Client: The target is a protein adenylyltransferase: MPGLRHLLQEKREDILRIASRYGAGNVRVFGSVQRGEDTEGSDVDLLVDFEQGRSLLDQVGLIQDLEDLLGCRVDVITEAGLHWYIRDRVRKEAKAL

The starting binder is a nanobody: QVQLQESGGGLVQAGGSLRLSCAGSGRTVSFSHMAWFRQAPGKEREFVSSISLRGGSTVYRDSVKGRFTIARDNAANAVYLQMNSLKPEDTAVYYCAARSSDDNADYWGQGTQVTVSS

The predicted pose of the binder on its target:
């Protein structure tokens, strides 16, 4: 079965289109999918930047539309939303979609 | 004018259950997502759960996963939050929110109080 990284590349344009709908840009992948360590049931972890004036409903809506597109769990986080303990690690490993 | 209205709040003992409902008045607005938030006194409003009305996917705050269920009630054209195994830390005002697919506007209800006594 192809990994989630291949799925993300296959759906790249759709992912970016959905992100734009919610005012999210600079979409980066991190976590187990980025490291190639994903398993059945792994989340897709995305790091994004939201335009000013966007609300939690934009973040939630983005997550849900991406889950509908990809058929797996998706987490969407901003740099400010990262716990300080893991922030450097995530910045180093995150790669643009 | 669209208004969201919550119902089903109340006082319950720890370990008990409550079912919150959220319905929109006005049939002219389509919602793409509906969500529940909560706010305890002196704390910031926090996300609880959401459902996509397009694809049906659901998201839960970690602390409620396995205890709360969000679902669409097609017969009532509403969304509900089934809250089981309630804990005192679930005490809050619960707010329904929805994103309009027509104009991308967010709509909020007035809130319903949930109090869980030990």
């Amino acid at each position: 079965m192809p990994g989630l990284r291949h799925l993300l590349q296959e759906k790249r344009e759709d992912i970016l289109r959905i992100a734009s709908r919610y005012g999210a840009g600079n979409v980066r992948v991190f976590g187990s999918v980025q490291r190639g360590e994903d398993t059945e049931g792994s989340d897709v972890d995305l790091l994004v930047d939201f335009e000013q004036g966007r609300s939690l409903l934009d973040q939630v809506g983005l997550i849900q539309d991406l889950e509908d597109l990809l058929g797996c769990r998706v987490d969407v986080i901003t740099e400010a939303g990262l716990h300080w303990y893991i922030r450097d690690r995530v910045r180093k490993e995150a790669k643009a979609l | 004018q669209v208004q969201l209205q919550e119902s089903g709040g109340g006082l319950v003992q720890a370990g008990g259950s409550l079912r919150l409902s959220c319905a929109g008045s006005g049939r002219t607005v389509s919602f793409s997502h509906m969500a529940w938030f909560r706010q305890a006194p002196g704390k910031e409003r926090e996300f609880v759960s959401s459902i996509s009305l397009r694809g049906g996917s659901t998201v839960y705050r970690d602390s409620v996963k396995g205890r709360f269920t969000i679902a669409r009630d097609n017969a009532a054209n509403a969304v509900y939050l089934q809250m089981n195994s309630l804990k005192p830390e679930d005490t809050a005002v619960y707010y329904c929110a929805a994103r309009s697919s027509d104009d991308n506007a967010d709509y909020w209800g007035q809130g319903t109080q949930v109090t869980v006594s030990s």

Which site are we discussing?

Consultant: A mostly helical patch of the target: Tyr22 and the stretch from Leu56 to Asp68, with loop residues Asp43, Ser55 and Arg73. Numbering is sequential along each chain, without an antibody scheme. Every structure and outcome here is a computed prediction, not a laboratory measurement. Each mutant is compared with the reference, the best design so far. Initially that is the starting nanobody, which has no dependable pose.

Client: Is the nanobody mutant Ser50Lys/Ile51Leu/Arg99Met an upgrade?

Consultant: No, a predicted downgrade. It alters CDR2 and removes a positive charge from CDR3, but neither design docks convincingly, so contacts cannot explain the loss.

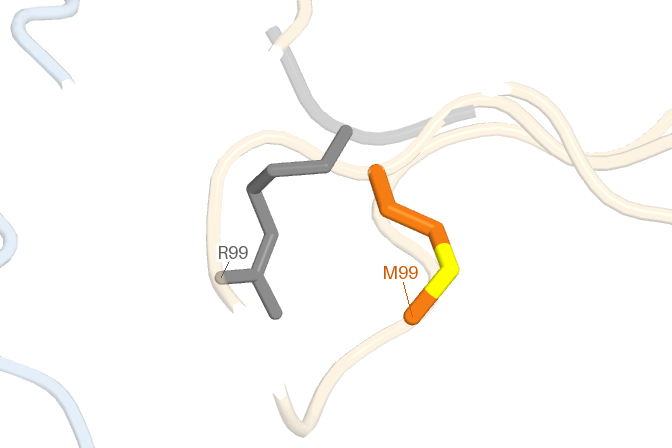
Arg99Met, with the old binder laid onto the new pose and no target residue close enough to draw; close-ups show old side chains gray, new ones orange and target residues blue. Here and below, any dashes link polar atoms that lie close in one sampled model; only those that persist from model to model count as bonds in the text.

Client: Would Ile51Leu/Arg54Gly/Asp106Glu be a stronger or weaker candidate?

Consultant: Neither; it is predicted to be about equivalent. Removing an arginine from CDR2, with conservative swaps there and in CDR3, leaves the pose uncertain. The start remains the reference.

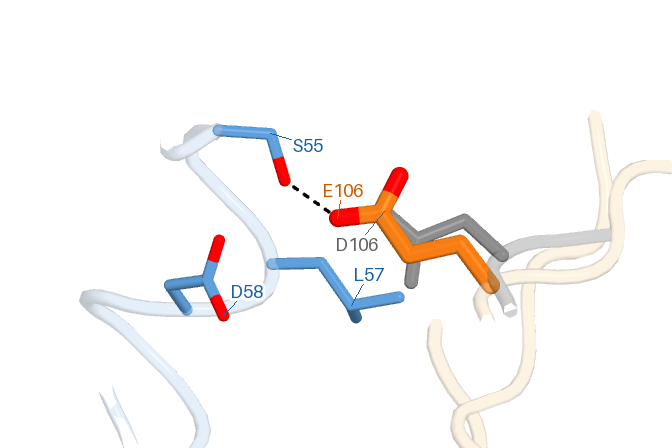
Asp106Glu, with target Ser55, Leu57 and Asp58.

Client: What does Ile51Phe do to the interaction?

Consultant: It tightens the modelled interaction and becomes the reference. A credible pose appears, although the new CDR2 ring only grazes target Gln64. So little contact hardly explains the gain; the ring may act indirectly by shaping the loop.

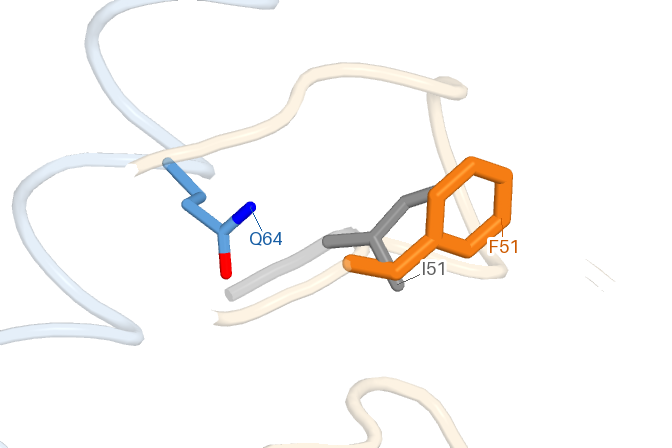
Ile51Phe, with target Gln64.

Client: Is His33Trp/Ser52Lys/Asp106Leu an upgrade?

Consultant: No, a large predicted downgrade, and the pose becomes unreliable. In the reference, CDR1's His33 rests against target Gly61 and Gln64 and hydrogen-bonds to Asp65. Binder Ser52 sits against target Gln64, and Asp106 against target Leu57. Bulkier replacements might disturb that fit, but none can be singled out.

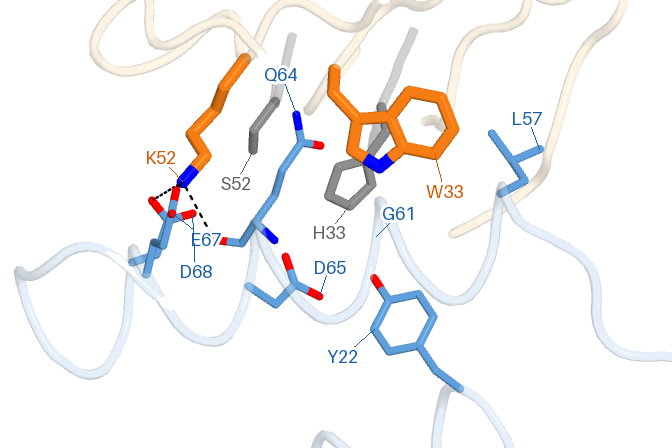
His33Trp and Ser52Lys, with target residues including Gly61, Gln64 and Asp65.

Client: Would Phe51Glu/Arg54Met/Ser57Asp be stronger or weaker?

Consultant: Much weaker, the prediction suggests, with no settled pose. Binder Arg54, though near target Arg21's like charge, forms a salt bridge with Asp65 that methionine cannot make. Binder Ser57 has a backbone hydrogen bond with target Gln64 and also bonds to Asp68. Adding acids to CDR2 beside this acidic helix plausibly causes repulsion.

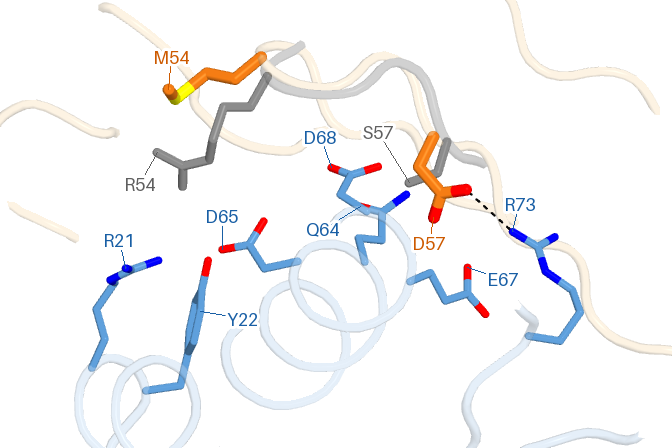
Ser57Asp and Arg54Met, with target residues including Arg21, Gln64, Asp65 and Asp68.

Client: Say what Ser57Glu/Thr58Phe/Asp106Glu does.

Consultant: It greatly loosens the predicted interaction, leaving no trustworthy pose. An acid again replaces the serine bonded to target Asp68. But a large ring also replaces Thr58, which skims target Gln64, Glu67 and Arg73, and the side chain against target Leu57 lengthens, so the cause is unresolved.

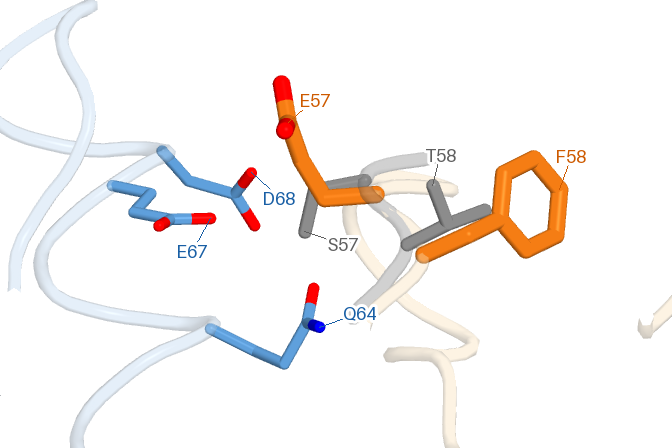
Ser57Glu and Thr58Phe, with target Gln64, Glu67 and Asp68.

Client: Is His33Glu/Ser52Arg/Ser57Tyr an upgrade?

Consultant: No, a steep predicted downgrade, without a clear pose. Glutamate may be repelled by target Asp65, His33's bonding partner, while both small serines beside target Gln64 give way to large residues. Their effects cannot be separated here.

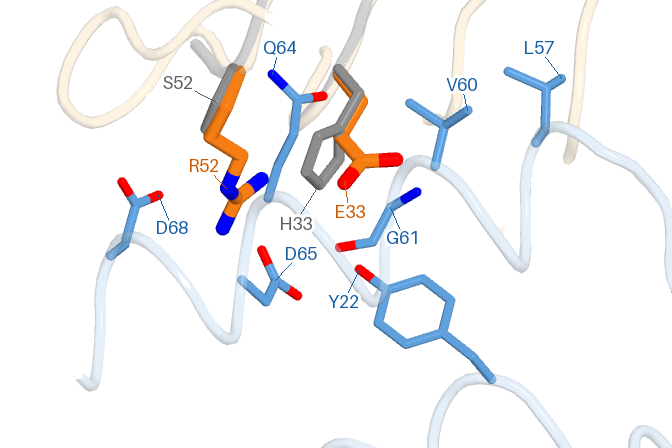
His33Glu and Ser52Arg laid onto the earlier design's pose, with target residues including Gln64, Asp65 and Asp68.

Client: Would Gly55Asp/Arg99Tyr be stronger or weaker?

Consultant: Far weaker by prediction, and its placement is uncertain. Tyrosine cannot reproduce the salt bridge from CDR3's Arg99 to target Asp58, and CDR2's Gly55, which brushes target Asp68, becomes an acid itself. Either could spoil the charge match.

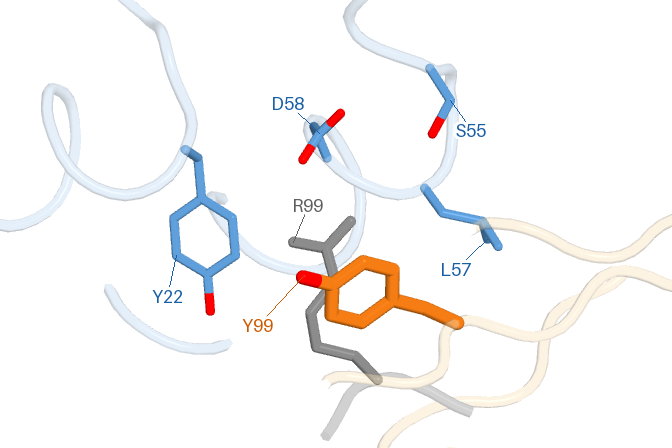
Arg99Tyr, with target Tyr22, Ser55, Leu57 and Asp58.

Client: What does Ser52Arg do alone?

Consultant: It sharply loosens the modelled interaction. Serine's snug contact with target Gln64 gives way to an unresolved pose. Positive charge should suit the nearby acids, so perhaps this version of the nanobody cannot accommodate the long side chain.

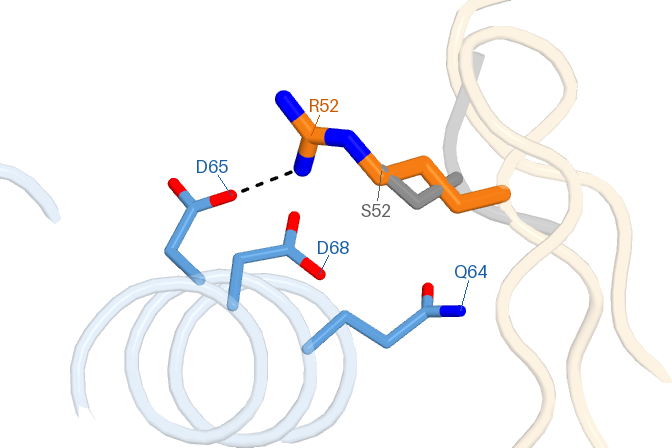
Ser52Arg, with target Gln64, Asp65 and Asp68.

Client: Is Asp106Trp an upgrade?

Consultant: No, a major predicted downgrade, with no reliable docking. Asp106 lies against target Leu57. A hydrophobic ring might seem a natural partner for leucine, but tryptophan may be too bulky for this spot in CDR3.

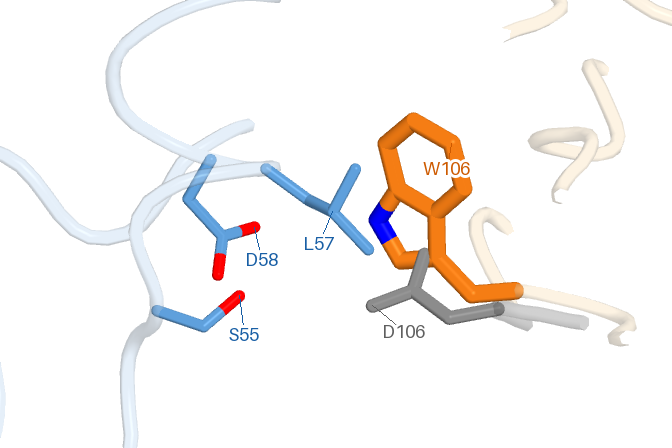
Asp106Trp, with target Ser55, Leu57 and Asp58.

Client: Would Ser57Gly be stronger or weaker?

Consultant: Weaker, as modelled. Glycine keeps the backbone hydrogen bond with target Gln64 but loses the bond to Asp68, and binder Ser50 loses its backbone bond with Gln64. New hydrogen bonds from binder Arg54 to target Tyr22 and binder Arg99 to target Ser55 apparently do not compensate. Serine's hydroxyl seems useful, though glycine's flexibility could also matter. The Ile51Phe mutant is still the reference.

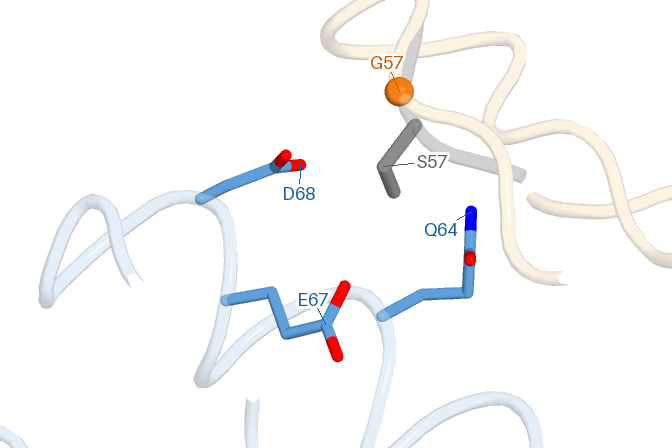
Ser57Gly, with target Gln64, Glu67 and Asp68.

Client: Say what His33Leu/Leu53Met/Arg54Ser does.

Consultant: It tightens the predicted interaction, and all three changes carry forward. Leu33 trades histidine's contacts for hydrophobic packing against target Leu57. Ser54 gives up the Asp65 salt bridge but escapes the repulsion near target Arg21. Neither it nor Met53 makes lasting contact. Elsewhere, framework Asp62 gains a salt bridge with target Arg73 and Arg99 bonds to target Ser55, while Ser50's backbone bond with target Gln64 goes. No single change can take the credit.

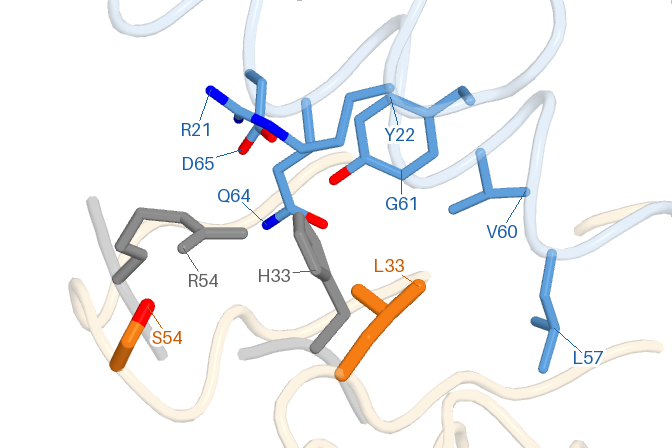
His33Leu and Arg54Ser, with target residues including Arg21, Leu57 and Asp65.

Client: Is Ser52Ile an upgrade?

Consultant: No, a large predicted downgrade. Isoleucine still lies against target Gln64, but binder Arg99 loses its hydrogen bond to target Ser55. A branched, nonpolar residue may suit this polar spot poorly, though the contacts scarcely account for so big a drop.

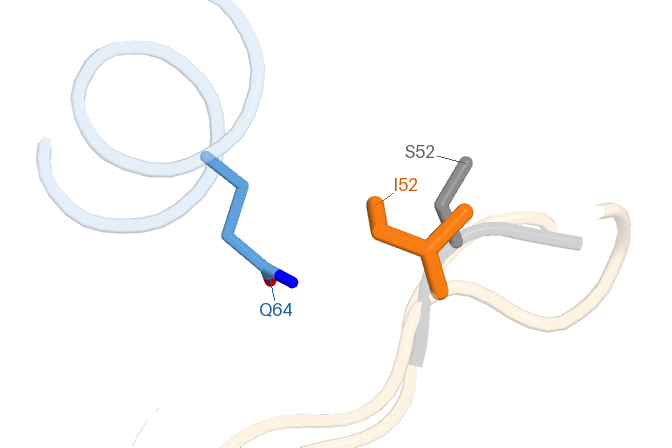
Ser52Ile, with target Gln64.

Client: Would Leu33Tyr/Ala98Arg be stronger or weaker?

Consultant: Much weaker, the model suggests. Tyr33 hydrogen-bonds to the backbone of target Leu57 and presses against Leu57, Val60 and Gly61, while CDR3's Arg98, like alanine, only grazes Leu57. CDR2's contacts shift: Ser52 gains bonds with target Gln64 and Asp68, Ser57 loses its backbone bond with Gln64, and Val59 moves from Gln64 to target Ile63. The added bulk may displace the loop, so extra contacts need not mean a better fit.

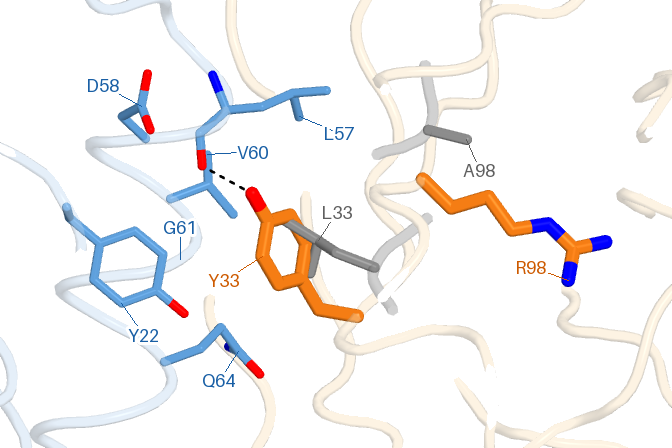
Leu33Tyr and Ala98Arg, with target residues including Leu57, Val60 and Gly61.

Client: What does Phe51Ile/Ser52Arg do?

Consultant: It tightens the computed interaction and becomes the reference. The restored Ile51 just brushes target Gln64, as phenylalanine does. Arg52 goes well beyond serine's packing: it forms a salt bridge with target Asp65, hydrogen-bonds to Tyr22 and the backbone of Gly61, and makes a backbone bond with Gln64. Binder Leu33 gains contact with target Gln64, and Val59 with target Ile63.

Ser52Arg alone fares badly in the earlier reference, so context matters. Ile51 may make room, or replacing His33 and Arg54 may free Asp65 for a new partner; these mutants cannot tell us which.

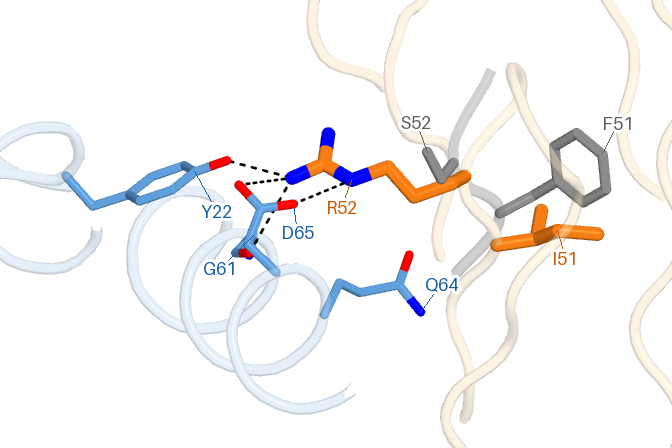
Ser52Arg and Phe51Ile, with target Tyr22, Gly61, Gln64 and Asp65.

Client: Is Thr28Ser an upgrade?

Consultant: No, more of a predicted sidegrade. Neither residue at this CDR1 position stays in contact with the target, so losing a methyl group probably matters little. The reference keeps Thr28.

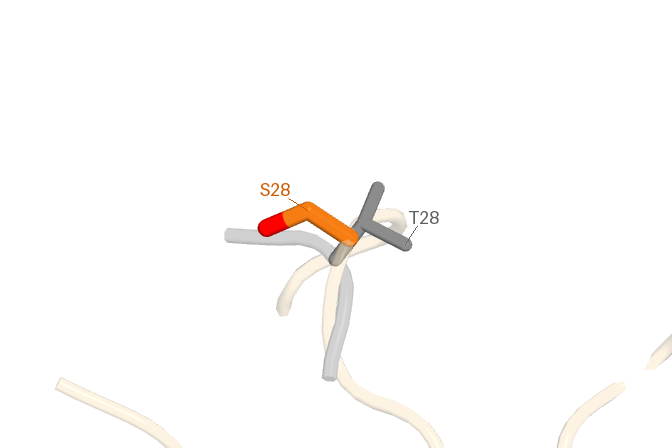
Thr28Ser, with no target residue close enough to draw.

Client: Which design is best overall?

Consultant: The His33Leu/Ser52Arg/Leu53Met/Arg54Ser mutant, predicted to be far better than the start, with moderate confidence in its interface: QVQLQESGGGLVQAGGSLRLSCAGSGRTVSFSLMAWFRQAPGKEREFVSSIRMSGGSTVYRDSVKGRFTIARDNAANAVYLQMNSLKPEDTAVYYCAARSSDDNADYWGQGTQVTVSS

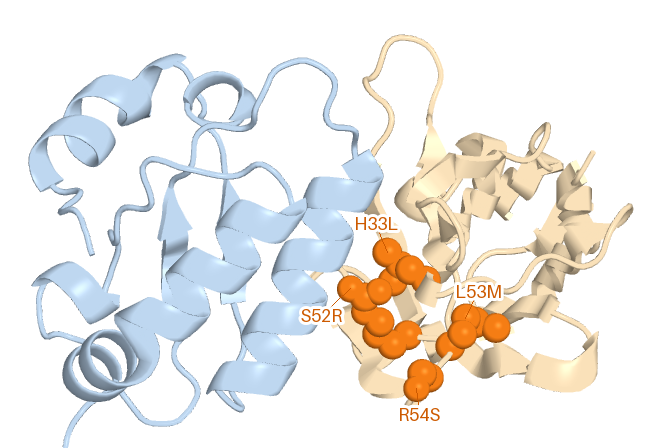
The final complex, with the target pale blue, the binder pale orange and side chains that differ from the start as orange spheres.

Client: So what does this target want from a binder?

Consultant: The predictions favor hydrophobic cover for target Leu56, Leu57, Val60 and Ile63. The binder supplies it through Leu33, Val59, Ala97 and framework Phe37, Phe47 and Trp108.

Around that patch, they favor matched polar partners. Binder Arg52 pairs with target Asp65, given suitable neighbours, Arg99 with target Asp58, and Asp62 with target Arg73. Small hydroxyl-bearing Ser50 and Ser57 bond with target Gln64, and Ser57 also with Asp68. Binder Asp106 lies against target Leu57 and, like Arg99, bonds to target Ser55.

They disfavor tryptophan at binder position 106, isoleucine at 52 and glycine at 57. Acids in CDR2 facing the acidic helix and large aromatics at 33 also look best avoided, although that evidence comes only from combined changes.